The target is the MerR-type helix-turn-helix domain of CueR, a transcriptional regulator from Bacillus subtilis. The site is a mostly helical surface that mixes charged, polar and hydrophobic side chains.

Target sequence: TYRISELAALAGVTKRTVDYYTNLGLLTPARSCSNYRYYDENALKRLIFIVDCKKQRLALSDIKDRLEN

The binder is an antibody Fv with a heavy chain (HC) and a light chain (LC), each numbered sequentially rather than by an antibody scheme. Residues with no chain label belong to the target.

Starting design: VH: QVQLVQSGAEVKKPGASVKVSCKASGYTSDEYLLHWVRQAPGQGLEWMGYINMWNGKPKYNEKFKGKATMTSDTSASTAYMELSSLRSDDTAVYYCARMPGTPDYDEDYWGQGTTVTVSS VL: DIVMTQSPSTLSASVGDRVTITCKASQSIDDELAWYQQKPGKAPKLLISDASTLQSGVPSRFSGSGSGTEFTLTISSLQPDDFATYFCQQEESSTYTFGQGTKLEIK

The predicted pose of the binder on its target:
């Protein structure tokens, strides 16, 4: 599992970006414990996909649709 | 160029409710969260929650569940926060804010604040 | 919740002074710490994210350091525009707790 800073580093984004996508509902922590948010490998794969889609200038609604299919 | 303009000051009696608005202008997209932060007189800042302007879903600080109701009118680029069952300790300045969450060139934007005074 | 404690509560200083404000977290937050400046009658403004990253347009006399539980905001040579209240905020947990603030006053 990854804390937010580890996830951000692995995906090449800032922690605020991870927080932003979590709060938008595009990422979901696997669990929260002792005020920490923990992410798993599925969250990492989703984040990398979101980042790649944003490089292609896709809107978040399109990205969400692709993530759910 | 992005601007958040809040509704004017309110004076209320205990037990009443108040609805504060926050209108965004100069913004080209609804892909953001609008945070609400309060500041009691002479006190620090307290995060109350946010409204997702994209899908209209709020998330609350647990402390304010049942006190605050956050809604939006996306077509008017306006967010609302209603405070119910007001008590004197709800007296505060209430700010709406958009925080940076995408790369490098985003800035934070804050409304001017709305003073809510609760007194008998 | 993660409790953020600032010190001092009030700091008196003169133009040109080097000032340091401290923020302590009740548990490790790695570098998930932001600093805000608030002038009287105005909304806060973000100065520093991730403990040490200056926001665009923030003068280089501002710097942040620290990780884990202890963090500092430093103003290397205080200017008249810097007299304000400063808040830290943790961004590690979903409650986004602020410190109680440090008022920086002219001596």
């Amino acid at each position: 599992t990854y804390r937010i800073s580890e996830l951000a580093a692995l995906a090449g984004v800032t922690k605020r970006t991870v927080d932003y996508y979590t709060n938008l509902g595009l990422l979901t922590p696997a669990r929260s414990c002792s005020n920490y948010r923990y992410y798993d490998e599925n969250a990492l794969k989703r984040l990398i996909f979101i980042v790649d889609c944003k490089k292609q200038r896709l809107a978040l609604s399109d990205i969400k649709d692709r993530l759910e299919n | 160029q992005v601007q958040l303009v809040q509704s004017g000051a309110e004076v209320k009696k205990p037990g009443a409710s108040v609805k504060v608005s926050c209108k965004a202008s100069g913004y080209t997209s609804d892909e953001y969260l609008l945070h609400w932060v309060r500041q009691a007189p002479g006190q620090g800042l307290e995060w109350m929650g946010y409204i997702n302007m994209w899908n209209g879903k709020p998330k609350y600080n647990e402390k304010f569940k049942g006190k605050a109701t956050m809604t939006s009118d996306t077509s008017a680029s306006t967010a609302y926060m209603e405070l119910s069952s007001l008590r004197s300790d709800d007296t505060a300045v209430y700010y709406c804010a958009r925080m940076p969450g995408t790369p490098d060139y985003d800035e934070d934007y804050w409304g001017q604040g709305t003073t809510v005074t609760v007194s008998s | 919740d993660i409790v953020m404690t600032q010190s001092p509560s009030t700091l008196s200083a003169s133009v040109g002074d080097r000032v340091t404000i401290t923020c302590k977290a009740s548990q490790s937050i790695d570098d998930e710490l932001a600093w805000y400046q608030q002038k009287p009658g105005k909304a806060p403004k973000l100065l520093i994210s991730d403990a040490s990253t200056l926001q665009s347009g923030v003068p280089s006399r501002f710097s942040g350091s620290g990780s884990g539980t202890e963090f500092t905001l430093t103003i290397s040579s205080l200017q008249p525009d810097d007299f304000a209240t400063y808040f830290c905020q943790q961004e590690e947990s979903s409650t986004y707790t602020f410190g109680q603030g440090t008022k920086l006053e002219i001596k």

Every structure and outcome here comes from computation, and none has been measured in an experiment. Each mutant is built on the best design so far, called the reference, and compared with it.

Q: LC Glu91, in CDR-L3, forms a salt bridge with Arg16 and a backbone hydrogen bond to Arg37. What does shortening it with E91D do?

A: The substitution is predicted to be harmless, and the starting design remains the reference. LC Asp91 gives up both interactions, while HC Asn52 gains hydrogen bonds to the backbone of Asn23 and Leu24, which may compensate.

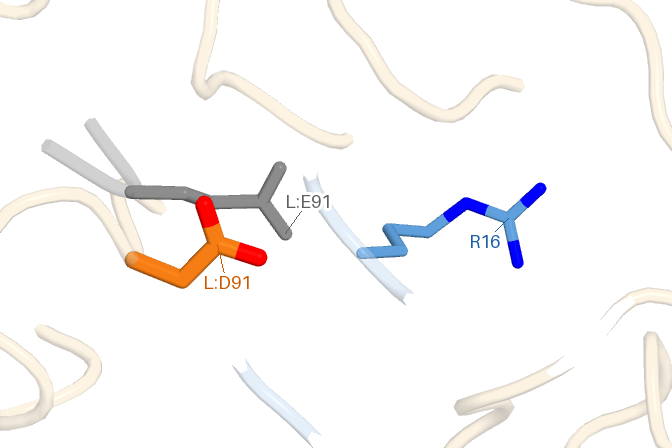
LC E91D near Arg16, with the old side chain in gray, the new one in orange and the target in blue. In every panel, a dashed line is a polar contact in that particular model; a bond that most other predictions lack is treated as absent in the text.

Q: HC Trp54 lies against Leu60, Ser61 and Lys64, and the backbone of HC Pro100 bonds to Arg16. LC Glu32 touches Ile4 and Lys15, while LC Ser94 grazes Arg37. What if HC W54H and P100D are combined with LC E32D and S94Y?

A: The modelled interface probably deteriorates, and the mutant is set aside. It cannot be placed reliably on the target, so no contact or single substitution can be blamed.

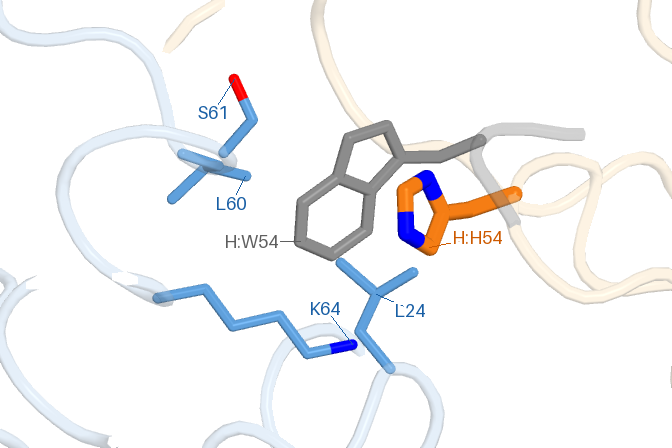
HC W54H with Leu24, Leu60, Ser61 and Lys64.

Q: Take the same HC Trp54, against Leu60, Ser61 and Lys64, and LC Ser94, beside Arg37. How does HC W54L with LC S94N fare?

A: This mutant is expected to be a stronger binder and becomes the reference. HC Leu54 still meets Ser61 and Lys64, and LC Asn94 hydrogen bonds to Asn23. The antibody settles differently, with HC Asp30 taking over from HC Glu31 the bonds to Tyr20, Lys54 and the Leu60 backbone. A smaller hydrophobic group and a new amide pairing may favor this seating, but their shares cannot be separated.

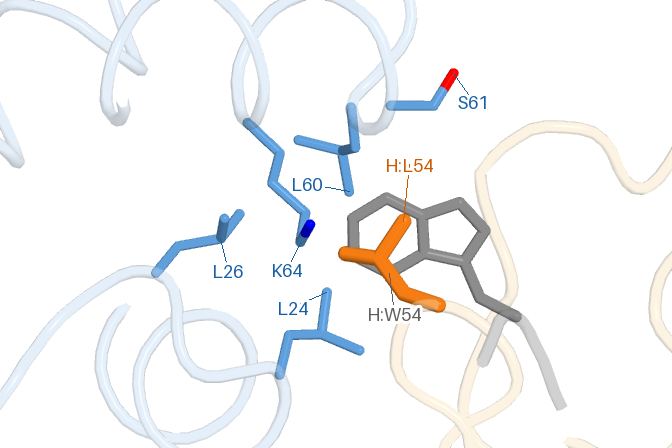
HC W54L among Leu24, Leu26, Leu60, Ser61 and Lys64.

Q: HC Ser29 has no stable contact, while LC Glu32 now pairs with Lys15 but sits near the like charge of Asp19. What follows from HC S29F with LC E32Y?

A: The prediction hardly moves, so neither is kept. HC Phe29 only brushes Ala59 and Ser61, and LC Tyr32 rests on Lys15. Losing a repulsion and a salt bridge together may be an even trade.

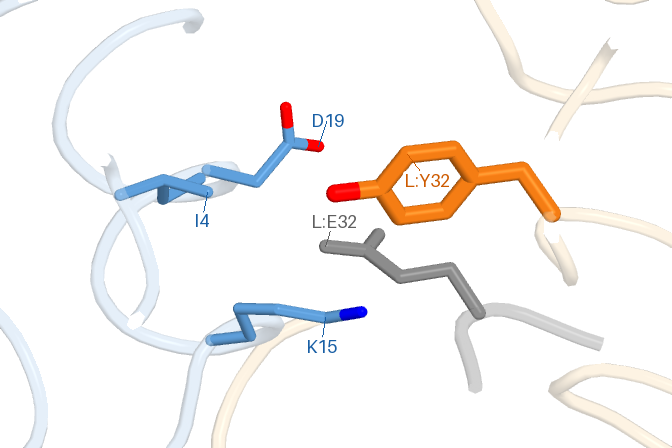
LC E32Y beside Ile4, Lys15 and Asp19.

Q: HC Pro103, in CDR-H3, just reaches Thr17. What happens with the much larger side chain of P103W?

A: The modelled interface is about as good as before, and the reference stands. HC Trp103 covers Val13, Thr17, Val51 and Lys54, but HC Asp30 yields its bonds with Tyr20 and Lys54 to HC Glu31. The added packing may be offset by that rearrangement.

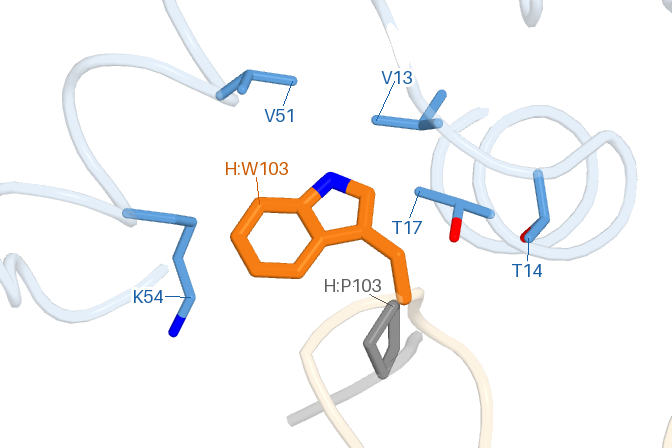
HC P103W with Val13, Thr14, Thr17, Val51 and Lys54.

Q: LC Glu92 also lies near the negative Asp19. Does neutralizing it with E92Q matter?

A: It is predicted to make little difference and is not carried forward. LC Gln92 meets Asn35 and the repulsion is gone, but the salt bridges from LC Asp30 to Lys15 and LC Asp50 to Arg16 go too, perhaps cancelling the benefit.

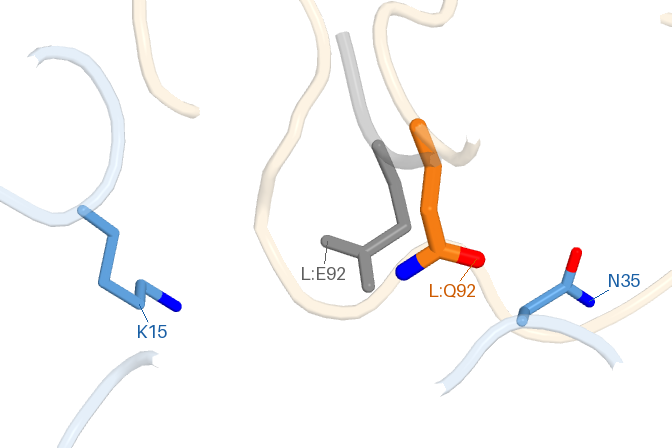
LC E92Q near Lys15 and Asn35.

Q: LC Ser49, a framework residue, makes glancing contact with Arg16. What does S49Y bring?

A: Expected binding is essentially unchanged, so serine stays. The new ring leans on Arg16, yet the same LC salt bridges disappear, suggesting that one kind of contact merely replaces another.

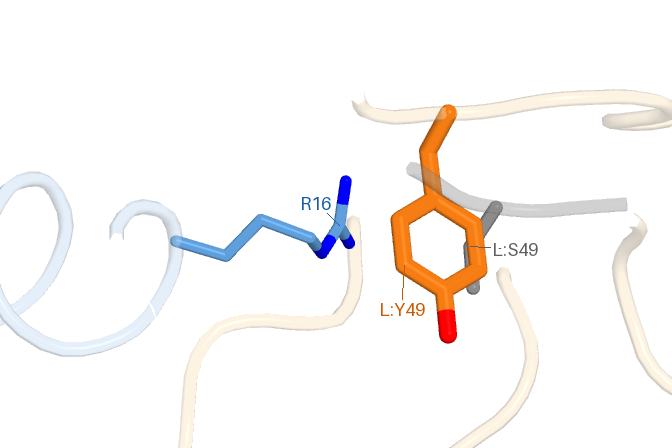
LC S49Y next to Arg16.

Q: LC Ser93 sits at the edge of Asn35 and Arg37. How does an acid, S93D, do here?

A: It is predicted to be harmless, without displacing the reference. LC Asp93 does form a salt bridge with Arg37, but such a pair may barely repay the cost of shedding water.

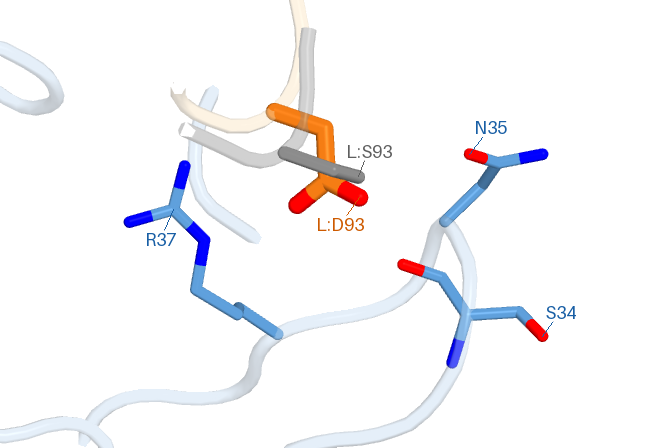
LC S93D with Ser34, Asn35 and Arg37.

Q: HC Tyr32 touches Leu60 and bonds through its backbone to Tyr20. LC Glu32 pairs with Lys15, LC Glu91 skims Arg16, and both, like LC Glu92, lie near Asp19. What comes of HC Y32F with LC E32Y, E91D and E92Y?

A: The modelled interface improves slightly, and all four enter the reference. HC Phe32 adds contact with Leu24. LC Tyr32 lies along Arg16 and hydrogen bonds to Asp19, LC Asp91 forms a salt bridge with Arg16, and LC Tyr92 meets Asn35. Less negative charge around Asp19 plausibly helps. However, LC E32Y and E91D brought no gain in earlier settings, and no single substitution can claim the credit.

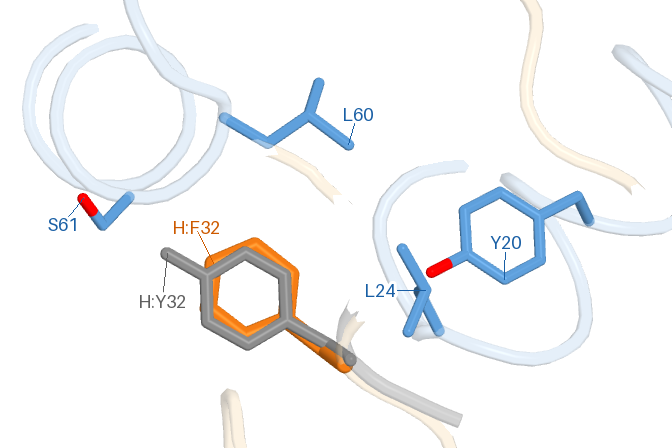
HC Y32F among Tyr20, Leu24, Leu60 and Ser61.

Q: HC Gly101 makes only faint contact with Arg16 and Tyr20. What is the effect of adding a methyl group with G101A?

A: It is predicted to be slightly helpful and is kept. HC Ala101 presses against Tyr20, probably filling a small gap, and may also stiffen the loop.

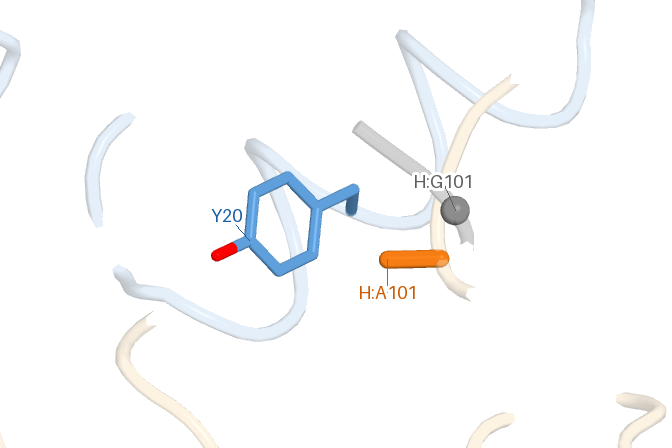
HC G101A beside Tyr20.

Q: HC Asp30 forms a salt bridge with Lys54, hydrogen bonds to the Leu60 backbone and uses its own backbone to bond to Tyr20. What if D30K reverses its charge?

A: The mutant is expected to be a far weaker binder and is dropped. HC Lys30 scarcely reaches Ser61, the antibody moves, and HC Phe32 loses its hold on Tyr20 and Leu24. Lysine cannot accept a hydrogen bond as the carboxylate does, and Lys54 likely repels it.

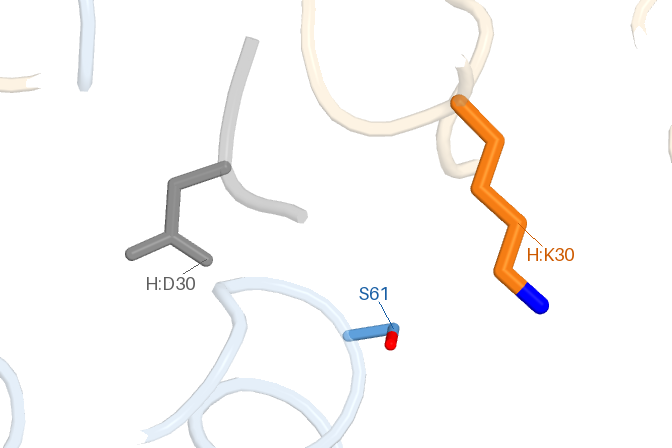
HC D30K near Ser61, with the old binder laid onto the new pose.

Q: HC Ala101 rests on Tyr20, and LC Asn94 bonds to Asn23. What happens when HC A101G and LC N94S restore the starting residues?

A: The modelled interface deteriorates, so the reference is retained. HC Gly101 only skirts Tyr20, and LC Ser94 bonds to Arg37 instead of Asn23. Since alanine alone gave just a slight gain, the asparagine may contribute too, though it is not tested alone.

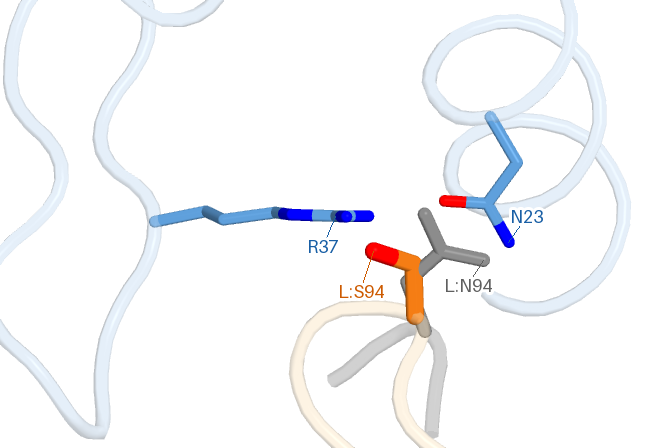
LC N94S with Asn23 and Arg37.

Q: Return to HC Asp30 and its bonds to Tyr20, Lys54 and Leu60. How does the uncharged, hydrophobic D30L compare?

A: It is predicted to be harmful, though less so than lysine, and aspartate stays. HC Leu30 finds no lasting contact. As in the lysine mutant, HC Glu31 picks up the hydrogen bonds but not the salt bridge. Losing the carboxylate thus seems costly even without charge reversal.

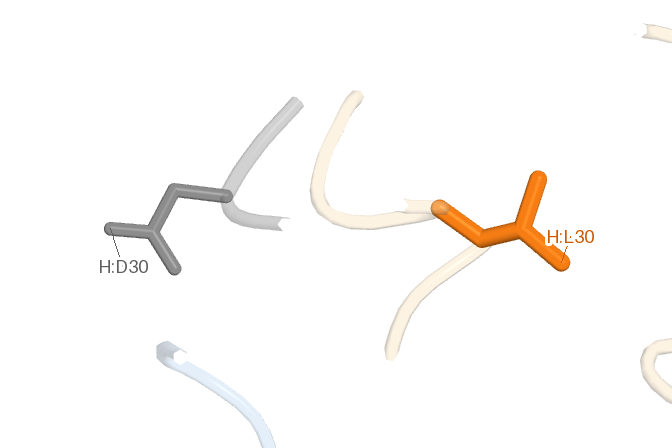
HC D30L, with the old binder laid onto the new pose and no target residue close enough to draw.

Q: LC Thr53, in CDR-L2, makes no consistent contact with the target. What does removing a methyl group with T53S do?

A: The modelled interface improves, and this mutant becomes the reference. LC Ser53 has no consistent contact either, and LC Gln27 loses a hydrogen bond to Asn35, so the contacts do not explain the gain.

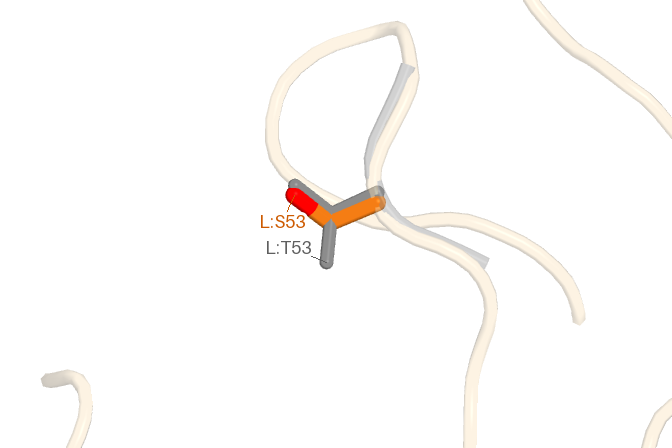
LC T53S, with no target residue close enough to draw.

That mutant is the best overall, carrying HC Y32F, W54L and G101A with LC E32Y, T53S, E91D, E92Y and S94N. It is expected to be a far stronger binder than the starting design, although confidence in its modelled interface is moderate.

Final design: VH: QVQLVQSGAEVKKPGASVKVSCKASGYTSDEFLLHWVRQAPGQGLEWMGYINMLNGKPKYNEKFKGKATMTSDTSASTAYMELSSLRSDDTAVYYCARMPATPDYDEDYWGQGTTVTVSS VL: DIVMTQSPSTLSASVGDRVTITCKASQSIDDYLAWYQQKPGKAPKLLISDASSLQSGVPSRFSGSGSGTEFTLTISSLQPDDFATYFCQQDYSNTYTFGQGTKLEIK

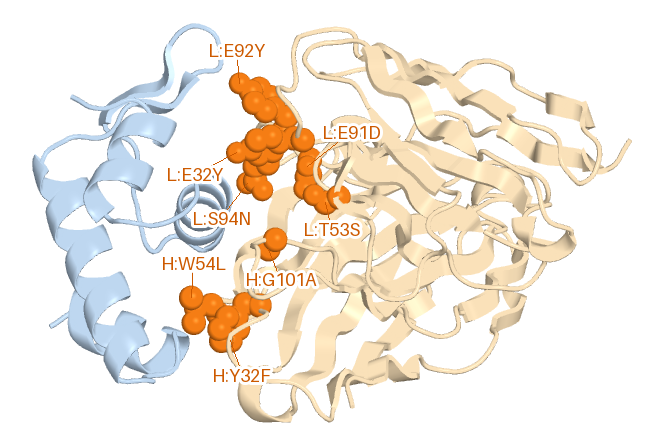
The final complex, with the target in pale blue, the binder in pale orange and side chains that differ from the start as orange spheres.

So what does this target want? The predictions most clearly favor aspartate at HC 30, facing Lys54 and the Leu60 backbone. Around Tyr20 and Leu24 they favor hydrophobic side chains: alanine at HC 101, phenylalanine at HC 32 and leucines at HC 33 and 54. On the polar side, the preferred design offers acids at LC 30, 50 and 91 to Lys15 and Arg16, tyrosine at LC 32 to Asp19, and asparagine at LC 94 to Asn23. Several of these residues arrived in groups or were never varied, so their individual worth is uncertain. Serine at LC 53 is favored for no visible reason.

The predictions argue against a positive or hydrophobic residue at HC 30, and against giving up HC Ala101 and LC Asn94 together. They show little reward for extra bulk or new contacts that come at the expense of existing salt bridges.